How can a small helical protein grip a surface where greasy leucine, valine and proline side chains lie among charged glutamates and arginines? It has to cover the nonpolar groups without cutting the charged ones off from water or a partner. That is the problem posed by this site on a YolD-like protein from Dialister.

Target sequence: MPDRKRTAQFMPFNGLRGYAEQVTAAQIRRAARREITEDRARALNDALLELEKGDTVAITYFTGNDYACTHTTIVEVDPVYRRLRTEDGIIRFKDLWDVVCE

Starting binder, a 63-residue minibinder: MEKSKRELRREIWDIFAEIYLLLKELREKAGEEDAEALKRLMRYLFIAMTFYYDRIIEPEEEQ

Predicted complex (target, then binder):
Amino acid sequence: MPDRKRTAQFMPFNGLRGYAEQVTAAQIRRAARREITEDRARALNDALLELEKGDTVAITYFTGNDYACTHTTIVEVDPVYRRLRTEDGIIRFKDLWDVVCE
Amino acid sequence: MEKSKRELRREIWDIFAEIYLLLKELREKAGEEDAEALKRLMRYLFIAMTFYYDRIIEPEEEQ
Repeated sequence: MPDRKRTAQFMPFNGLRGYAEQVTAAQIRRAARREITEDRARALNDALLELEKGDTVAITYFTGNDYACTHTTIVEVDPVYRRLRTEDGIIRFKDLWDVVCE
Repeated sequence: MEKSKRELRREIWDIFAEIYLLLKELREKAGEEDAEALKRLMRYLFIAMTFYYDRIIEPEEEQ
């Protein structure tokens, strides 16, 4: 009986697995991004409003492929450029999932 | 000279941004007696800018 792993490597086909292998990296990144509900977005905006320089926070955000959580200090909440400046770098508002003051 | 809807929407955003930056500068120069009023004003502006961006600018840019 042939090894399924070896057979799958040599046989591209029109199954769901074959379709997934043809999907571009950009399409995969879009599929990995969580859809934000209006309730989640409102809660996020409320959290951003309460942030001040020097606040220690836990930030959950989209890295481009998945979500990560970082602990950092707020430098500035920038609504003009739509980004959150922290001591560890800049996170765009569109990539934020959750911000929790510690 | 008549502006398109898209041009008008962007111009309004630029005005919001200018107002925000001027208020930020004013707050940095303000004494403690004005700081709370300016902080409250900038919070209201933040809310308005967020609504405008999310409802008007962001959908337009994705078309």

All structures and outcomes here are computed predictions, judged at the interface, and none is a measurement. Each mutant is made from the incumbent, the best design so far, and compared with it. Changes are always in the binder and carry forward only when a mutant becomes the incumbent.

## Mutant 1

Phe46, in the binder's second helix, rests against the target's Leu49, Val77 and Pro79. What does Phe46→Asp do?

Predicted affinity is far lower, and no reliable bound arrangement emerges. Burying a carboxylate among nonpolar groups probably costs it its water and offers nothing in return.

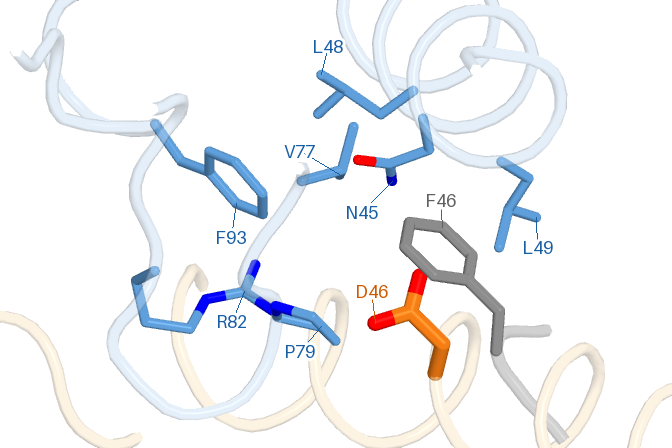
Phe46→Asp near the target's Leu49, Val77 and Pro79, with the old side chain gray, the new one orange and target residues blue. In every panel, a dashed line is a polar contact in that particular model; the text follows the consensus of the predictions, so the two can differ.

## Mutant 2

Arg43 lies against the target's Leu49, hydrogen-bonds to its backbone and pairs with Glu50, while Tyr53 leans on the target's Arg82. How do Arg43→Ala and Tyr53→Phe fare together?

The modelled interface deteriorates. The binder docks differently, with Ala43 against the target's Arg42 and Asn45 and Phe53 lacking a steady partner. Both changes remove polar groups, and either could be responsible.

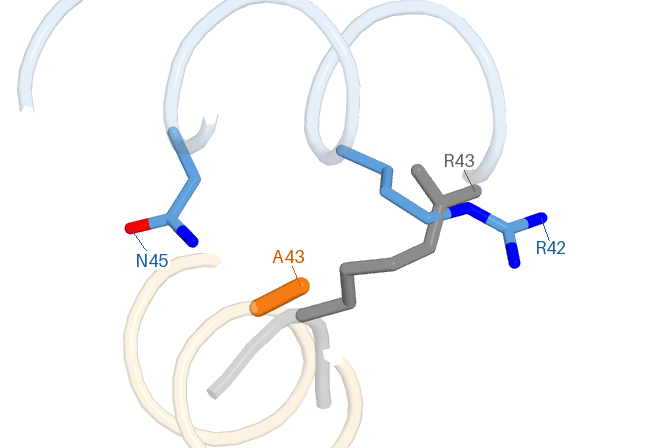
Arg43→Ala beside the target's Arg42 and Asn45, with the old binder laid onto the new pose.

## Mutant 3

Arg55 forms a salt bridge with the target's Glu38. What follows from Arg55→Tyr?

This change is predicted to weaken binding greatly, leaving the binder's placement uncertain. Losing the charge pair may contribute, as may fitting a rigid ring where a flexible chain was.

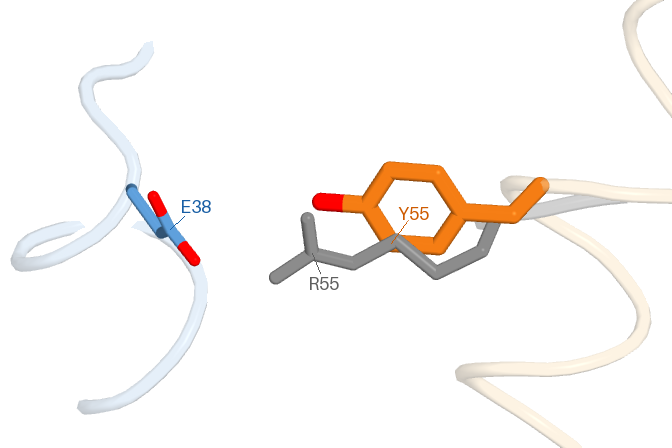
Arg55→Tyr and the target's Glu38.

## Mutant 4

Ala17, in the first helix, touches the target's Val80. What is the effect of Ala17→Gln?

It is expected to reduce affinity. Gln17 still touches Val80 and hydrogen-bonds to its backbone, but the binder's Trp13 loses contact with that valine. The new bond apparently does not pay for a longer side chain in close quarters.

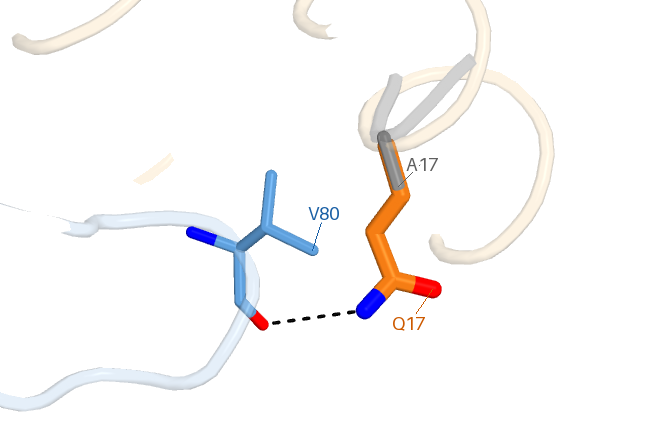
Ala17→Gln next to the target's Val80.

## Mutant 5

Arg43 contacts the target's Leu49 and Glu50, and Thr50 sits against the target's Asn45. What happens with Arg43→Lys plus Thr50→Leu?

The modelled interface improves, and this mutant becomes the incumbent. Lys43 keeps only the backbone hydrogen bond to Leu49, and Trp13 leaves Val80, but Leu50 reaches both Asn45 and Leu49. Extra nonpolar coverage is a plausible reason, though the two changes cannot be credited separately.

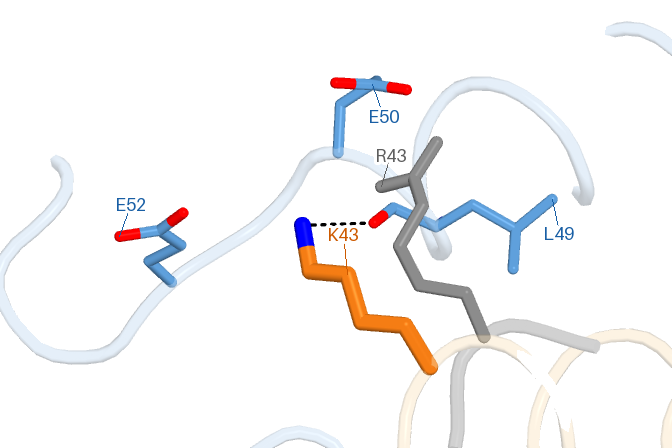
Arg43→Lys with the target's Leu49, Glu50 and Glu52.

## Mutant 6

Ala17 still faces the target's Val80. How does Ala17→Phe compare?

The mutant is predicted to bind much worse, with no dependable docking. Together with the glutamine result, this suggests that there is little room here.

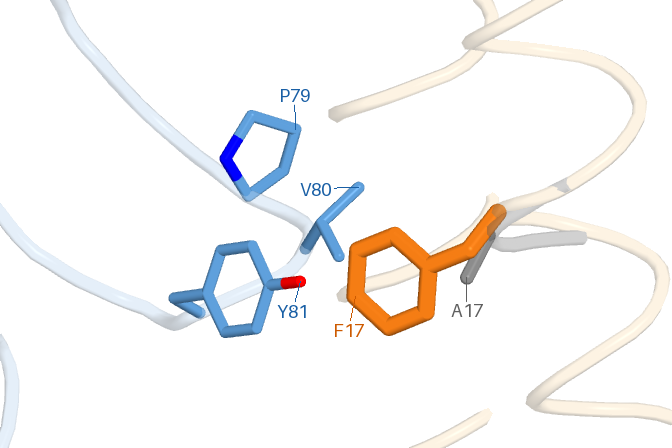
Ala17→Phe laid onto the earlier pose, near the target's Pro79, Val80 and Tyr81.

## Mutant 7

Ala48, in the second helix, has no steady contact with the target. What comes of Ala48→Ile?

Predicted affinity is higher, so Ile48 joins the incumbent. It has no target partner either, and Phe46 loses a contact with the target's Leu48. The contacts do not explain the gain; altered packing within the binder is one possibility.

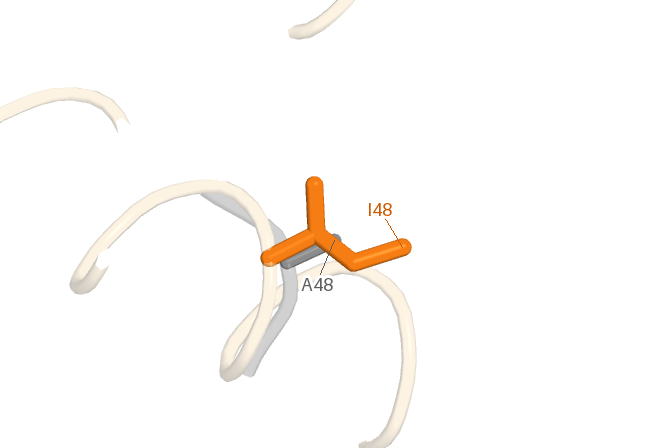
Ala48→Ile, with no target residue close enough to draw.

## Mutant 8

Phe46 covers the target's Leu49, Val77 and Pro79. What does Phe46→Met bring?

It is predicted to strengthen binding and is carried forward. Met46 meets the same residues, and Lys43 gains a hydrogen bond to the backbone of the target's Leu51. Methionine is nonpolar, unlike aspartate, and more flexible than phenylalanine, which may let the helix settle more comfortably.

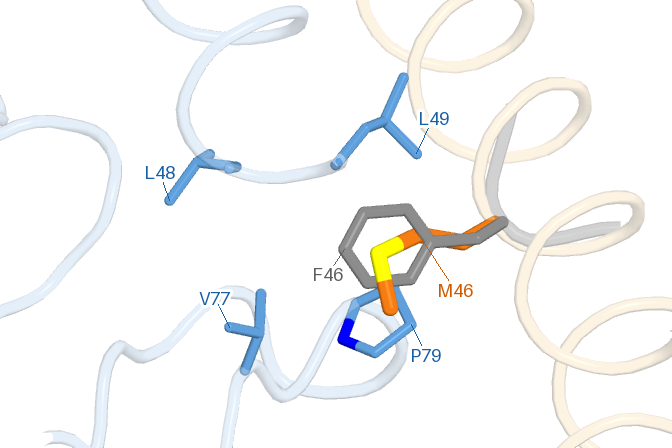
Phe46→Met among the target's Leu48, Leu49, Val77 and Pro79.

## Mutant 9

Leu21 touches the target's Val80, and Lys39 pairs with its Glu52. What results from Leu21→Ala with Lys39→Ala?

The modelled interface deteriorates sharply. Neither alanine keeps a steady hold on the target, although Trp13 returns to Val80. A nonpolar contact and a salt bridge vanish together, so their shares of the loss are unknown.

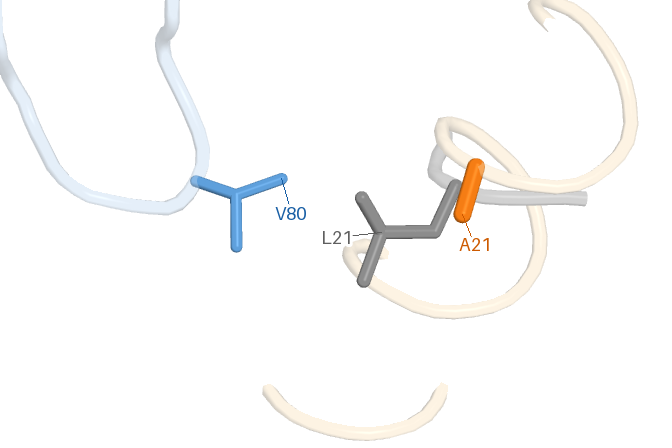
Leu21→Ala beside the target's Val80.

## Mutant 10

Asp54, originally paired with the target's Arg82, now hydrogen-bonds to its Asn45. How does Asp54→Val fare?

Predicted affinity is lower. Val54 only grazes Asn45 and has no side-chain group that can hydrogen-bond, which probably accounts for the decline.

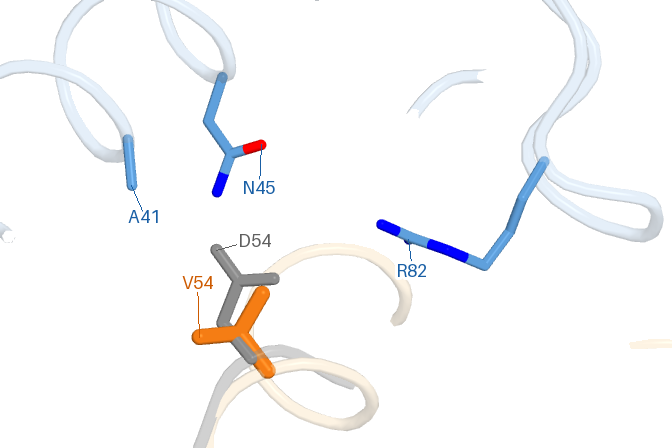
Asp54→Val near the target's Ala41, Asn45 and Arg82.

## Mutant 11

The binder's Met49 lies over the target's Pro79 and Val80. What is expected of Met49→Pro?

It is expected to reduce affinity severely, and no convincing complex forms. Proline lacks the backbone NH that a helix relies on, so it likely distorts the second helix as well as giving up methionine's reach.

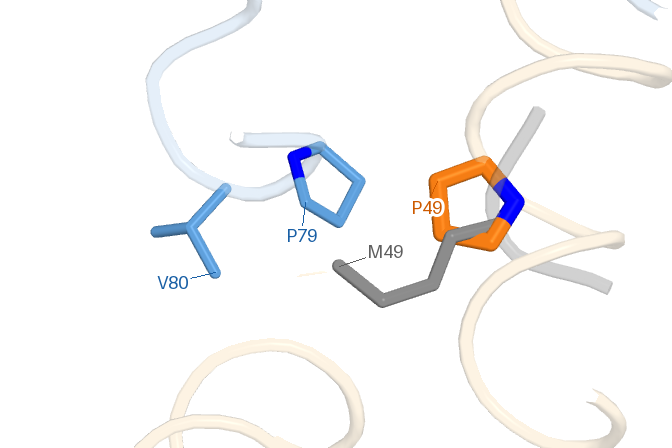
Met49→Pro laid onto the earlier pose, by the target's Pro79 and Val80.

## Mutant 12

Tyr53 leans on the target's Arg82. What does Tyr53→Trp do?

The mutant is predicted to bind far worse, and its position on the target is unresolved. Aromatic rings often pair well with arginine, but the larger indole may fit this spot poorly.

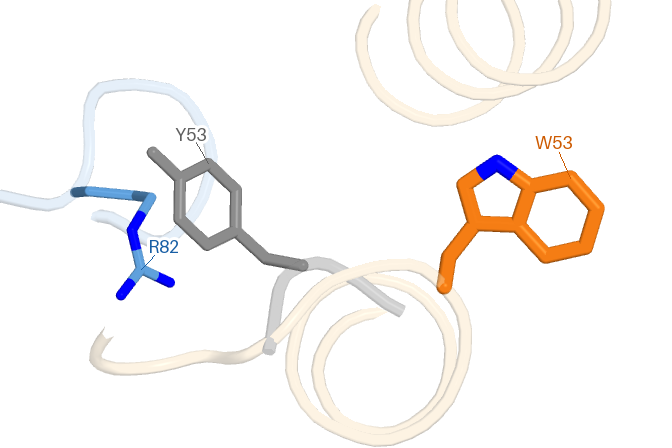
Tyr53→Trp laid onto the earlier pose, beside the target's Arg82.

## Mutant 13

Met1, at the binder's tip, has no steady target partner. What follows from Met1→Ser?

Predicted affinity is essentially unchanged, and the incumbent stays. Ser1 also makes no lasting contact, as one might expect of a terminus away from the interface.

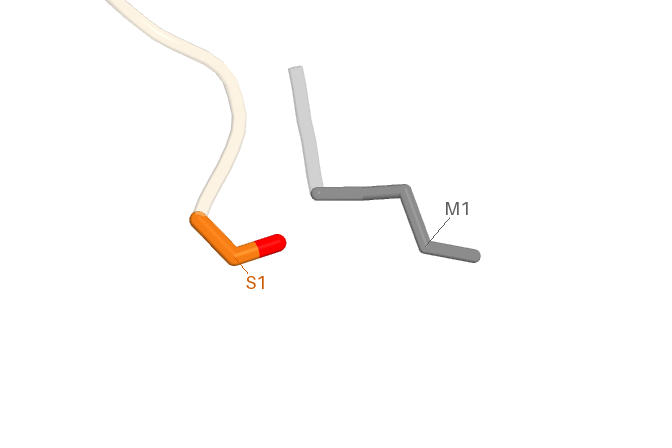
Met1→Ser, with no target residue near enough to show.

## Mutant 14

Tyr20 covers the target's Pro79 and Val80, while Leu50 now touches its Asn45, Leu49 and Phe93. How do Tyr20→Gln and Leu50→Phe fare together?

The pair is predicted to weaken binding drastically, with no trustworthy placement of the binder. Removing a ring from the target's loop, crowding position 50, or both could be the cause.

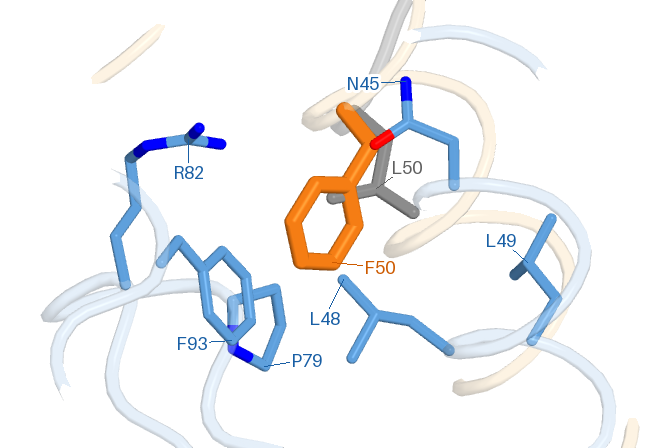
Leu50→Phe laid onto the earlier pose, near the target's Asn45, Leu49 and Phe93.

## Mutant 15

Leu26, in the first helix, makes no lasting target contact. What comes of Leu26→Met?

The modelled interface is about the same, and the change is not kept. Met26 likewise stays clear of the target, and the two similar side chains seem interchangeable here.

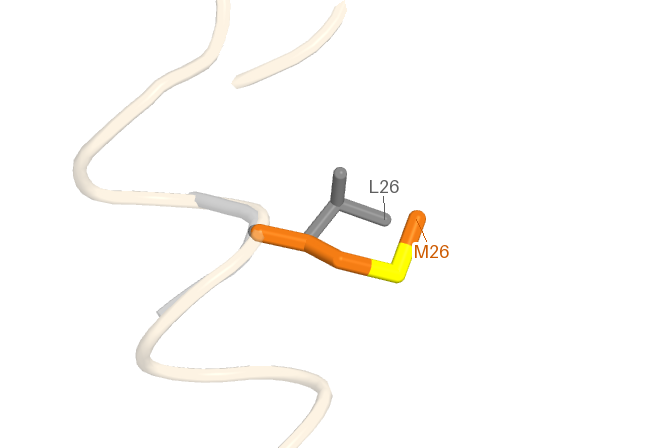
Leu26→Met, with no target residue within drawing range.

## Mutant 16

Ile47 touches the target's Leu49, and Tyr53 its Arg82. What happens when Ile47→Ala accompanies Tyr53→Trp?

This mutant is predicted to bind worse than the incumbent. Both new residues keep the old partners, and the binder's Phe51 gains contact with the target's Asn45. The loss is smaller than with tryptophan alone, perhaps because alanine gives the helix room to adjust.

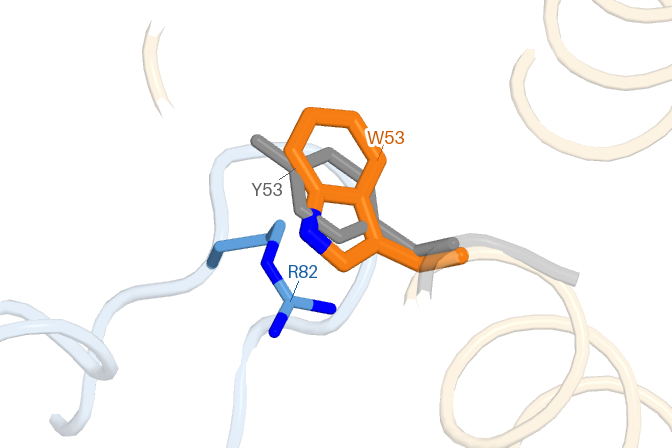
Tyr53→Trp, made alongside Ile47→Ala, with the target's Arg82.

## Mutant 17

With Tyr53 still against the target's Arg82, what is the effect of Tyr53→Ser?

Predicted affinity is much lower. Ser53 scarcely reaches Arg82, the binder shifts, and Lys43 loses its bond to the target's Leu51. New contacts from Leu50's backbone to the target's Asn45, and from Phe51 to Asn45 and Leu49, do not compensate. A hydroxyl without the ring seems insufficient.

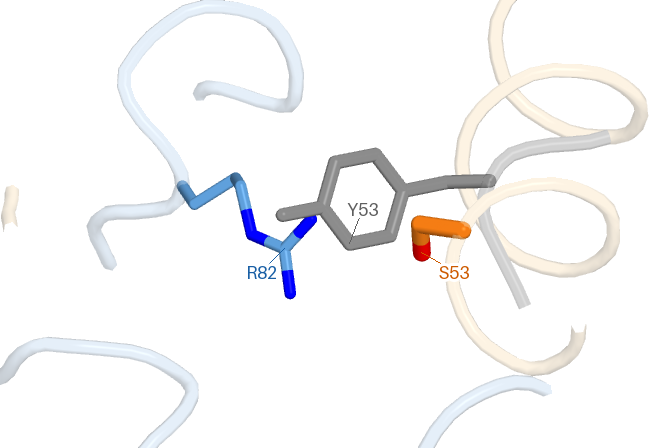
Tyr53→Ser and the target's Arg82.

## Mutant 18

Tyr53 contacts the target's Arg82, whereas Glu62, near the binder's end, has no steady partner. What do Tyr53→Trp and Glu62→Arg yield?

The modelled interface deteriorates greatly. Trp53 rests on Arg82 and Arg62 stays free, but the binder moves, breaking the hydrogen bonds from Lys43 to the target's Leu51 and from Asp54 to its Asn45. Tryptophan alone is similarly costly, so the charge reversal need not be to blame.

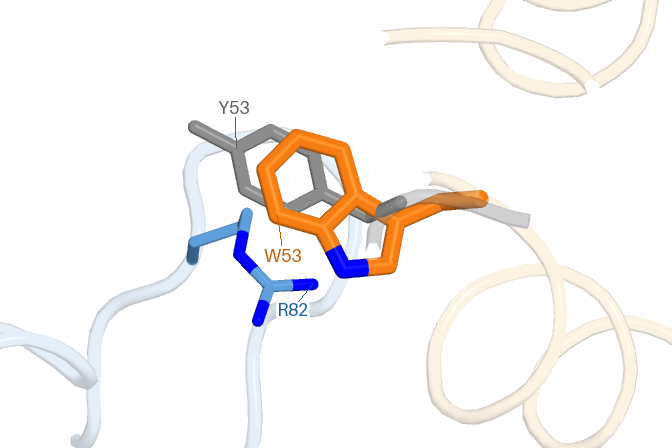
Tyr53→Trp, made alongside Glu62→Arg, next to the target's Arg82.

## Mutant 19

Tyr53's neighbour on the target, Arg82, is positively charged. How does Tyr53→Asp fare?

It is expected to reduce affinity steeply. Asp53 finds no steady partner, the binder shifts, and those same two hydrogen bonds are lost. The binder's Arg55 also ends up near Arg82, like charge beside like. An opposite charge apparently cannot replace tyrosine's shape and reach.

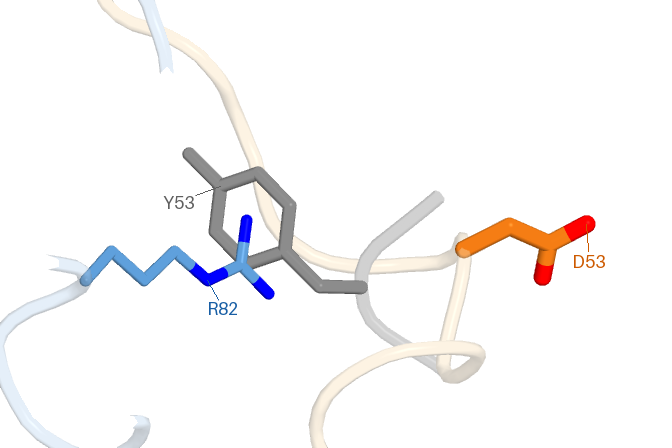
Tyr53→Asp near the target's Arg82.

## What the target wants

The best design is mutant 8, carrying Arg43→Lys, Phe46→Met, Ala48→Ile and Thr50→Leu. It is predicted to bind far better than the starting binder, with a confidently modelled interface.

Final sequence: MEKSKRELRREIWDIFAEIYLLLKELREKAGEEDAEALKRLMKYLMIIMLFYYDRIIEPEEEQ

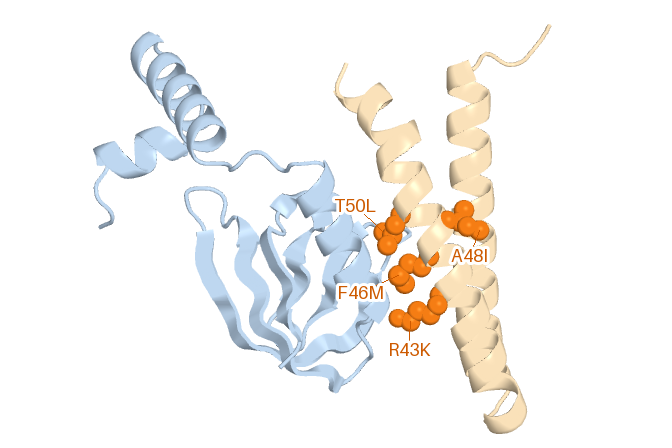
The final complex, with the target pale blue, the binder pale orange and side chains that differ from the start as orange spheres.

The predictions favor a closely fitted nonpolar centre. Binder Met46, Ile47 and Leu50 cover the target's Leu49, with methionine preferred at 46. Binder Ala17, Tyr20, Leu21 and Met49 surround the target's Pro79–Val80 loop, and position 17 does best small. Tyrosine at 53, against the target's Arg82, outperforms every replacement tried alone. Ile48 helps without a steady target contact.

Around the rim, the favored design uses polar side chains: Lys43 bonds to the backbone of the target's Leu49 and Leu51, Asp54 to Asn45, and Lys24 and Lys39 pair with Glu76 and Glu52. Arginine beats tyrosine at 55 in the starting binder, though it finishes near the target's like-charged Arg42, so its role is uncertain.

The predictions argue against charge at 46, bulk at 17, proline at 49, valine at 54, and trimming Leu21 and Lys39 together.